A binder for the YgaP-like transmembrane domain-containing inner membrane protein has to satisfy two kinds of chemistry at once. The site is mostly helical, and it mixes aliphatic and aromatic side chains with amides, acids and bases. Covering nonpolar surface is generally favorable, but any polar group buried along with it gives up water and needs a partner in return.

Target sequence: MDILKSTEKRRVIKARLKNILPPTGQRVFLRTDPLCNMDIRSKTIRNLKIYKNCDIDEITERIRDLNLEWDTERIIEANAAILTVLFSYLGIKTGRSWFNLTAAVGICLLVHSLQGWCPILPFLRKKGIRTENEINNEKIALKILRKDFEKDYTTVEELLGMVEKQ

Starting design, an 83-residue minibinder: SEKIKELRKKLEITTEIMIEITDEIYNFIEDNRDEIYDDLFNDNTSDDDIAKEAKVIILIHMLLWYFIFYQVIDSELEIEEKQ

The two are predicted to dock like this:
Amino acid sequence: MDILKSTEKRRVIKARLKNILPPTGQRVFLRTDPLCNMDIRSKTIRNLKIYKNCDIDEITERIRDLNLEWDTERIIEANAAILTVLFSYLGIKTGRSWFNLTAAVGICLLVHSLQGWCPILPFLRKKGIRTENEINNEKIALKILRKDFEKDYTTVEELLGMVEKQ
Amino acid sequence: SEKIKELRKKLEITTEIMIEITDEIYNFIEDNRDEIYDDLFNDNTSDDDIAKEAKVIILIHMLLWYFIFYQVIDSELEIEEKQ
């Protein structure tokens, strides 16, 4: 088999999979109203403009705050988990019709996991809640402003350590 | 502005109360861990005990949403304080 023909077939397969299973870090973004995405991006830019002229200690404090920020994915997971516990408990104790709600939560969580959308997503994004990827983008920009990546490295272990540094 | 500082102070006081409630729920669960587990498999749980357990789960859900809204409000106030 020609290596170019094999590479082309792999590329076509990956493109078809992408329509069904969007990229991990982009799935929520791709299912969000573009106006909400623009508002979130503008707020991130505004924050970066504020911290561009701040000293290293203030930038480090902002990075610590970003490490504590709950992302859209975590909130969806926590909400689904609590509802699953509630509806399953009621299903066991009062009546099995409550398990219909448990199944509905499970289906919503599956749709979110696979495609990025869920019923509370529009509300969360309108309130400016960011994805993990969007929070990481601000953190990386702040680390660039802090000049974290201007050091020399010898090994791949050192290179990874530069990226992992808080 | 004075209004933003007042809102920040109220947010911090309210959040402190919610953290205390969260700690009390954690201690309740840890102190009653075996009873809670056994009650899950008990066929004869009273309606009052069922309601009590459901209310704890609902309270945890309300606390989750409180801390989500805390994050949103804290972020908005930080932007205003920095301007």

All structures and binding effects described here come from computation, and none has been measured.

In the starting model, the binder's second helix supplies most of the interface, lying across target residues that include Trp70, Asn79, Ile82, Leu86 and Tyr89. The end of its first helix and the following loop meet target Lys93. Each round mutates the current lead, meaning the best design so far, and is judged against it.

## Round 1: F69D

The binder with F69D is a stronger predicted hit than the starting design. Binder Phe69, in the second helix, packs against target Phe123. Aspartate gives up that aromatic contact and forms a salt bridge with target Lys127. Elsewhere, binder Ile60, Phe67 and Ile68 pick up packing with target Ile82, Trp70 and Ile129, respectively, while binder Leu40 loses its backbone hydrogen bond to target Lys93.

A position within reach of a lysine plausibly suits an acid better than a ring, though the added packing along the helix may also contribute. F69D is carried forward.

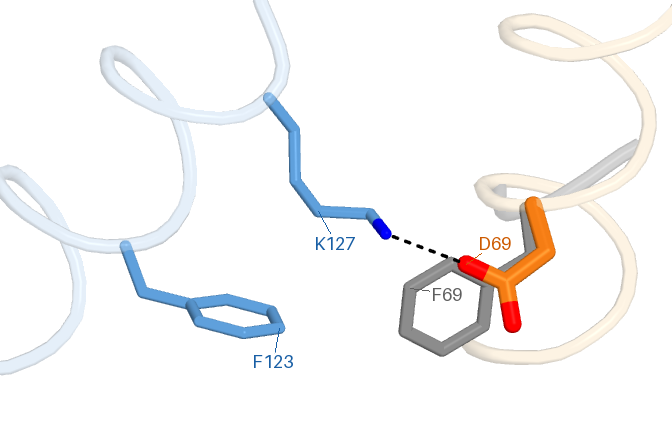
F69D beside target Phe123 and Lys127, with the old side chain in gray, the new one in orange and target residues in blue. Only one of the repeated predictions is pictured each time, with dashes for its possible hydrogen bonds; the text follows the consensus of the predictions, so the two can differ.

## Round 2: L64F and S75R

Introduced into the current lead, L64F and S75R produce no net change in predicted binding. Both sit in the second helix. Binder Leu64 rests against target Trp70, Ala78, Asn79 and Ile82, and phenylalanine keeps these neighbors while also reaching target Ile75. Binder Ser75 has no lasting partner, whereas arginine packs and forms a salt bridge with target Glu69, but also comes near the positive charge of target Arg130.

Binder Trp65 gains contact with target Ile75, and binder Ile68 trades target Ile129 for Trp70. Binder Ile60 leaves target Ile82, and binder Glu78 loses its salt bridge to target Arg62. Gains and losses may cancel, but the effects of the two mutations cannot be separated. Neither is kept.

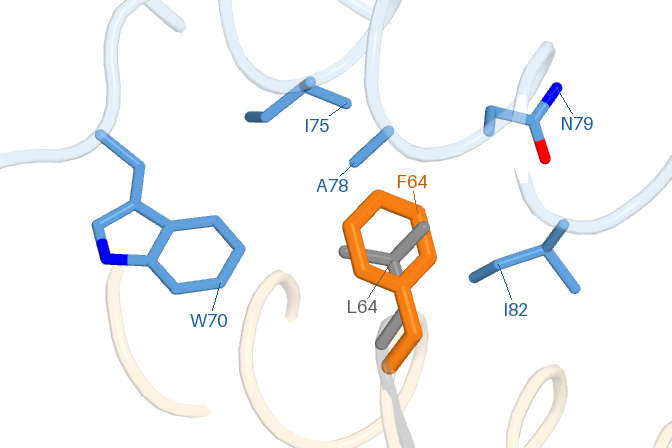
L64F among target Trp70, Ile75, Ala78, Asn79 and Ile82.

## Round 3: E53V

The binder is modified through E53V, and its predicted affinity rises. In the current lead, Glu53 of the second helix lies against target Tyr89 and hydrogen bonds to it. Valine retains only the packing. Binder Asp39 now also packs against that tyrosine, while binder Ile60 loses contact with target Ile82.

The hydrogen bond appears dispensable. A small nonpolar group may cover the ring without the cost of partly desolvating a carboxylate. E53V joins the lead.

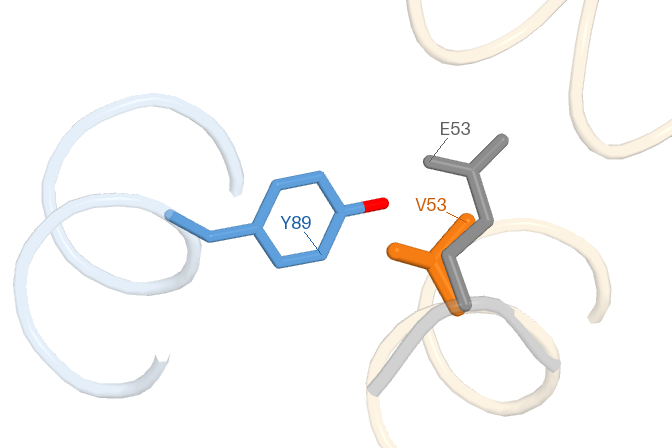
E53V next to target Tyr89.

## Round 4: Q71Y

With Q71Y, the binder is predicted to be a far weaker hit than the current lead. Binder Gln71, in the second helix, fits against target loop residues Glu69 and Trp70 and hydrogen bonds to the backbone of Trp70. Tyrosine keeps only the packing with Trp70. Binder Leu64 also loses target Asn79, and binder Phe67 loses target Trp70.

A backbone partner demands precise geometry, which the flexible amide likely supplies and the long, rigid phenol does not. The bulkier ring may also unsettle its neighbors. Gln71 stays.

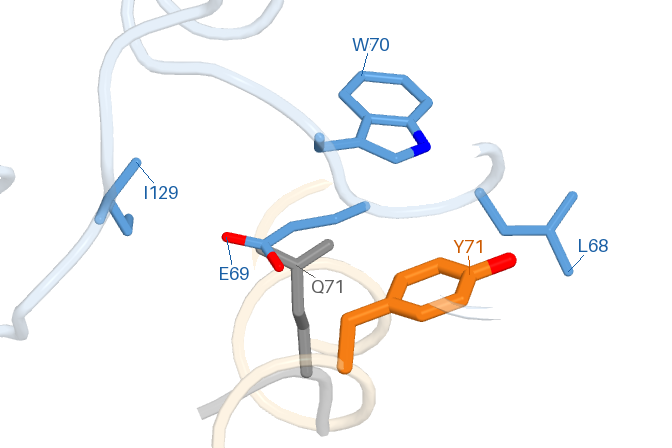
Q71Y with target Leu68, Glu69, Trp70 and Ile129.

## Round 5: H61V

Placed in the current lead, H61V produces a large loss in computed binding. Binder His61, midway along the second helix, hydrogen bonds to target Asn79 and packs against target Ile82 and Leu83. Valine touches only Ile82, and binder Leu64 loses its own contact with that residue.

This part of the target seems to call for both reach and a polar group to pair with the asparagine. Valine offers neither, and the mutation is dropped.

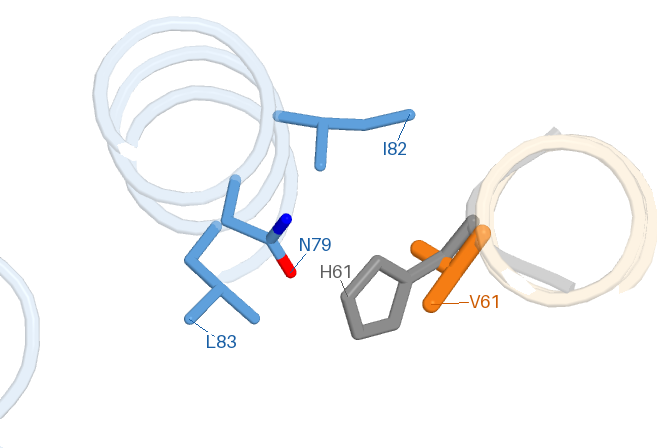
H61V facing target Asn79, Ile82 and Leu83.

## Round 6: D39V

When the binder is modified through D39V, its modelled affinity falls sharply. Binder Asp39, in the first helix, packs against and hydrogen bonds to target Tyr89, and it holds target Lys93 through a salt bridge and a backbone hydrogen bond. With valine, only the backbone bond survives. Packing is also lost between binder Thr45 and target Lys93, and between binder Ile50 and target Thr94.

The spread of these losses suggests that valine, whose beta branch fits helices poorly, may shift the adjoining loop. The lost charge need not be the cause. The lead is unchanged.

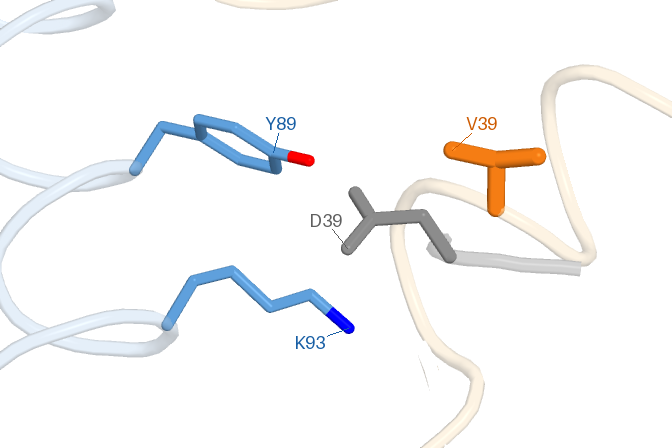
D39V near target Tyr89 and Lys93.

## Round 7: D39M

The binder carrying D39M is a stronger predicted hit than the current lead. Methionine gives up the aspartate's contacts with target Tyr89 and Lys93, including the salt bridge, and shows just a backbone hydrogen bond to Tyr89. This time the neighboring contacts remain.

Valine and methionine both remove the charge, with opposite results, so the salt bridge alone cannot decide this position. A flexible, unbranched side chain may suit the helix better, but the contacts do not explain the gain over aspartate. D39M is carried forward.

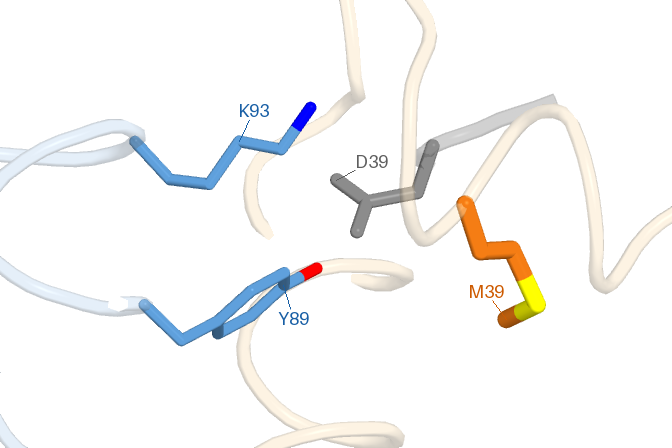
D39M near target Tyr89 and Lys93.

## Round 8: T45K

Introduced into the current lead, T45K produces a loss in predicted binding. Binder Thr45, in the loop between the helices, nestles against target Lys93 and hydrogen bonds to it. Lysine makes no persistent contact with the target.

A threonine hydroxyl can accept a hydrogen bond from a lysine, whereas a second positive side chain would be expected to turn away. Thr45 is retained.

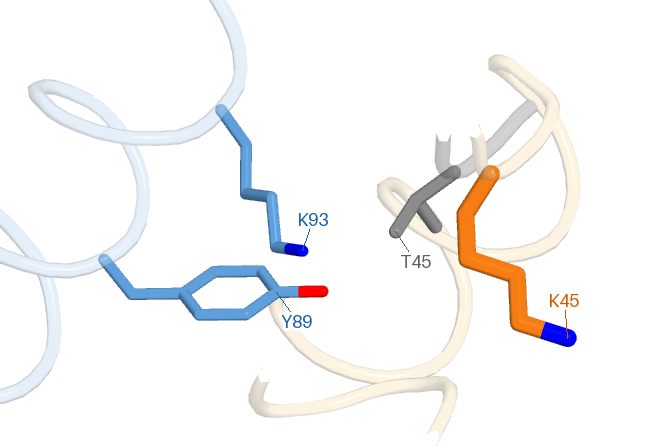
T45K with target Tyr89 and Lys93.

## Round 9: I50V

The binder is altered through I50V, and its computed affinity holds steady. Binder Ile50, early in the second helix, contacts target Lys93 and Thr94. Valine, one carbon smaller, keeps Lys93 and exchanges Thr94 for target Tyr89.

The position apparently accepts either branched side chain, with one patch of packing standing in for another. The lead keeps its isoleucine.

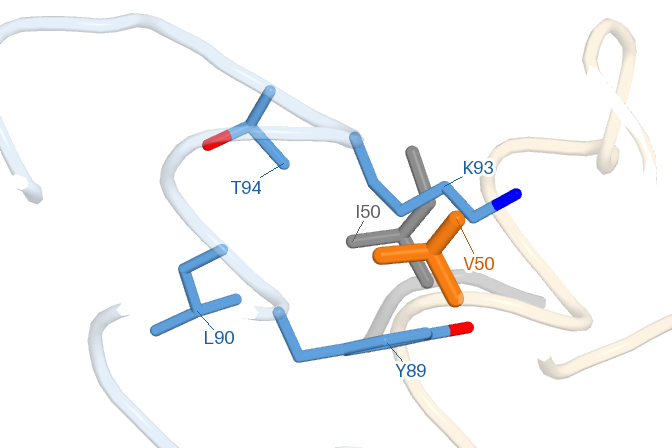
I50V among target Tyr89, Leu90, Lys93 and Thr94.

## Round 10: W65H

The binder with W65H is a weaker predicted hit than the current lead. Binder Trp65, in the second helix, hydrogen bonds to target Asn79 and lays its indole against target Ile120, Phe123 and Leu124. Histidine preserves the hydrogen bond but leaves that nonpolar cluster.

Lost packing is the visible change, but that does not establish it as the cause. The penalty could reflect how the rigid, polar imidazole sits here. W65H is set aside.

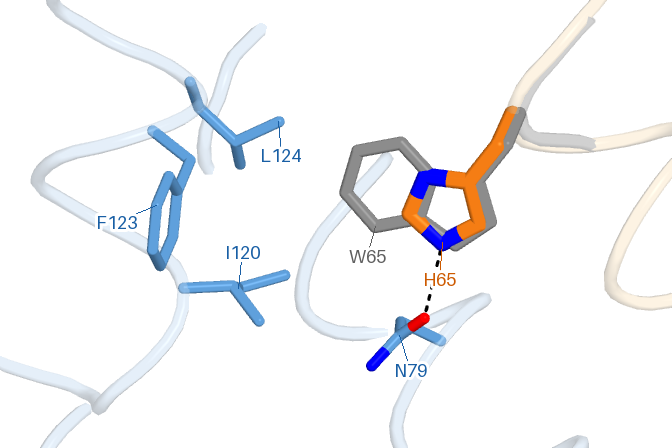
W65H with target Asn79, Ile120, Phe123 and Leu124.

## Round 11: S75Q

Added to the current lead, S75Q produces no net change in modelled binding. Binder Ser75 only grazes target Lys43, while the longer glutamine reaches target Glu69 and hydrogen bonds to it.

Such a bond may merely replace those both groups already make with water, leaving little benefit. Ser75 stays.

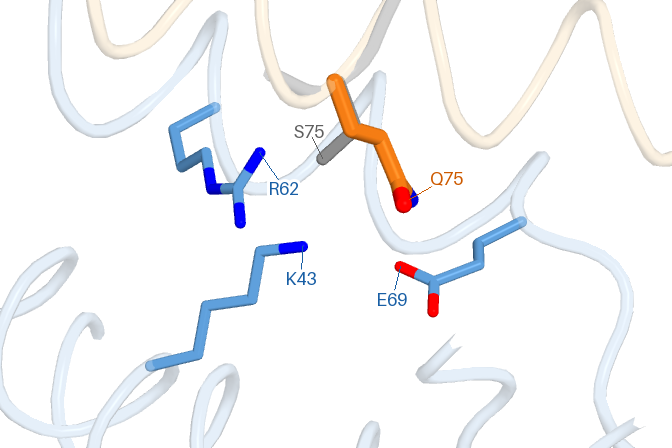
S75Q with target Lys43, Arg62 and Glu69.

## Round 12: H61W and E78K

The binder is modified through H61W and E78K together, and its predicted affinity rises. Tryptophan at binder position 61 keeps the histidine's hydrogen bond to target Asn79 and its packing with target Ile82 and Leu83, now using a larger ring. Farther along the second helix, binder Glu78 hydrogen bonds to target Tyr51 and pairs with target Arg62, but sits near the like charge of target Asp65. Lysine gives up those partners and forms a salt bridge with Asp65.

Fuller coverage by the indole, relief of charge repulsion, or both could account for the gain. Neither mutation is tested alone, and they enter the lead as a pair.

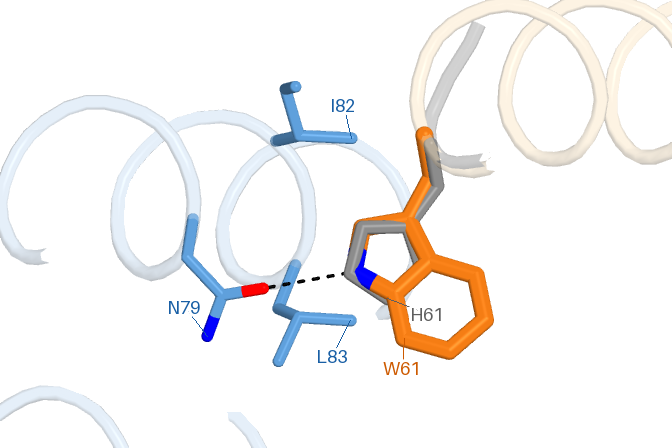
H61W facing target Asn79, Ile82 and Leu83.

## Round 13: V53W and I79S

With V53W and I79S, the binder is predicted to be a weaker hit than the current lead. Tryptophan at binder position 53 packs against target Tyr89, as valine does. Late in the second helix, binder Ile79 rests on target Asn47, and serine replaces that packing with a hydrogen bond. Binder Met39 gains a backbone hydrogen bond to target Lys93, and binder Ile57 gains contact with target Tyr89.

The contacts do not readily explain the decline. Tryptophan may be too bulky, or serine may cover too little surface, and the paired change cannot distinguish these. Both are dropped.

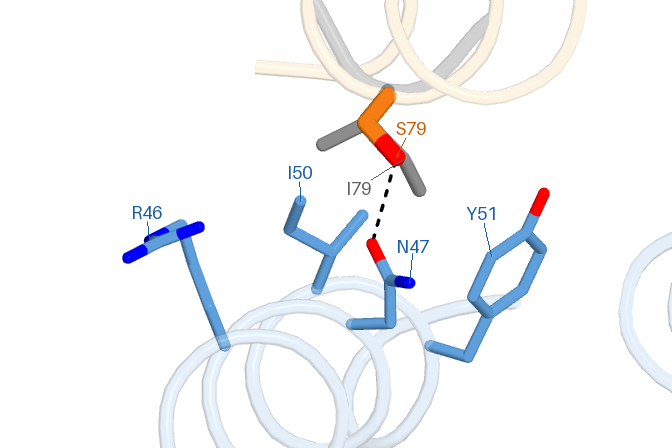
I79S with target Arg46, Asn47, Ile50 and Tyr51.

## Round 14: D49N

Introduced into the current lead, D49N leaves computed binding about the same. Near the start of the binder's second helix, aspartate and asparagine alike only brush target Tyr89. Binder Leu40 gains a backbone hydrogen bond to target Lys93, while binder Thr45 loses its hydrogen bond to the same lysine.

Charge seems to matter little at this peripheral position. Asp49 remains in the lead.

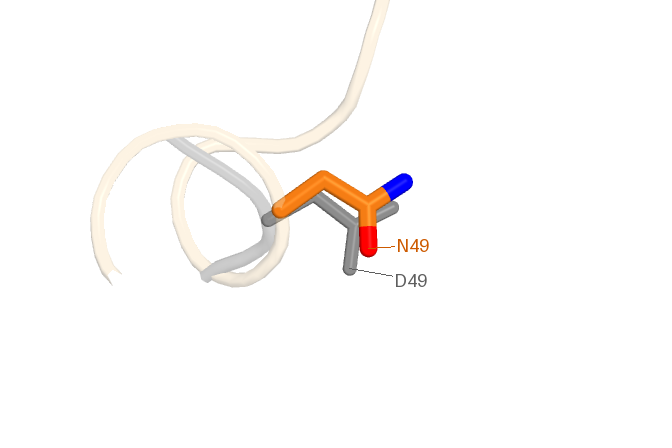
D49N, with no target residue close enough to be drawn.

## Round 15: W65Q

The binder is changed through W65Q, and its predicted affinity holds steady. Glutamine keeps the hydrogen bond from binder position 65 to target Asn79 and loses the tryptophan's packing with target Ile120, Phe123 and Leu124.

Histidine shows the same contacts yet fares worse, so loss of that packing is not a sufficient explanation. The flexible amide may meet the asparagine at a better angle, though the contacts cannot settle this. Trp65 is retained.

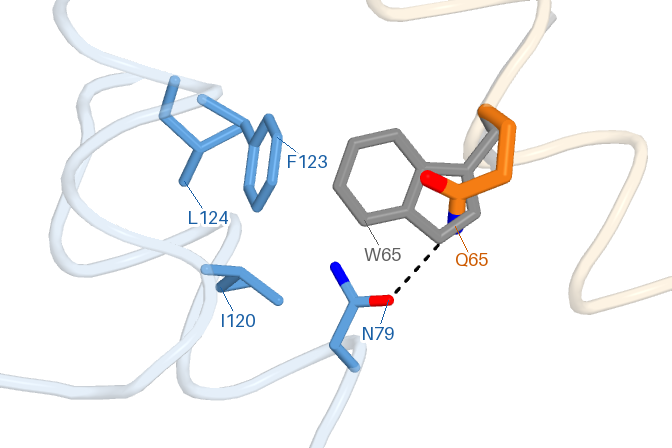
W65Q with target Asn79, Ile120, Phe123 and Leu124.

## The resulting design

The best design overall is the lead from round 12, which carries D39M, E53V, H61W, F69D and E78K. Its predicted binding is far better than that of the starting design, and its interface is modelled with confidence.

Final sequence: SEKIKELRKKLEITTEIMIEITDEIYNFIEDNRDEIYDMLFNDNTSDDDIAKVAKVIILIWMLLWYFIDYQVIDSELKIEEKQ

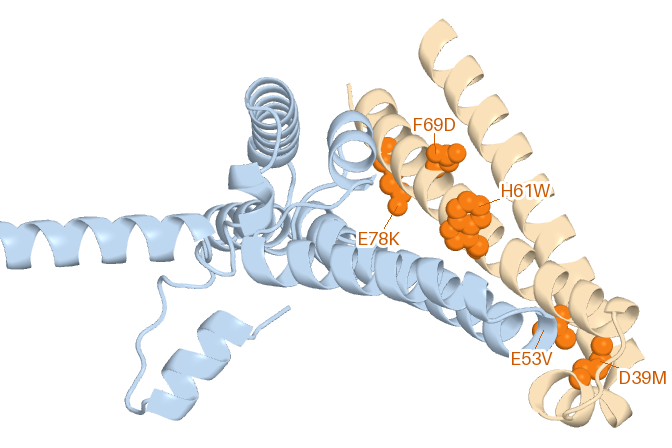
The whole final complex, with the target in pale blue, the binder in pale orange and the side chains that differ from the start as orange spheres.

## What this target wants

The predictions favor a helix with a nonpolar face and a few well-placed polar groups. Binder Ile57, Ile58, Ile60, Leu64, Phe67 and Ile68 cover the target surface running from Leu86 past Ile82 to Trp70 and Ile75. Binder position 61 does best with a ring that both packs and hydrogen bonds to target Asn79, and position 71 with a glutamine that reaches the backbone of target Trp70. Binder position 65 also pairs with target Asn79 and accepts tryptophan or glutamine.

Around this center, the models favor valine at binder position 53 against target Tyr89, methionine at 39, and threonine at 45 beside target Lys93. They also favor complementary charges: aspartate at binder position 69 for target Lys127, and lysine at 78 for target Asp65, the latter supported only in company with binder Trp61.

The changes predicted to be most costly are valine at binder position 39 or 61 and tyrosine at 71. Lysine at 45, histidine at 65 and the combination of Trp53 with Ser79 are also disfavored. The mutations tried at binder positions 49, 50 and 75 make little predicted difference, even where they add a polar contact.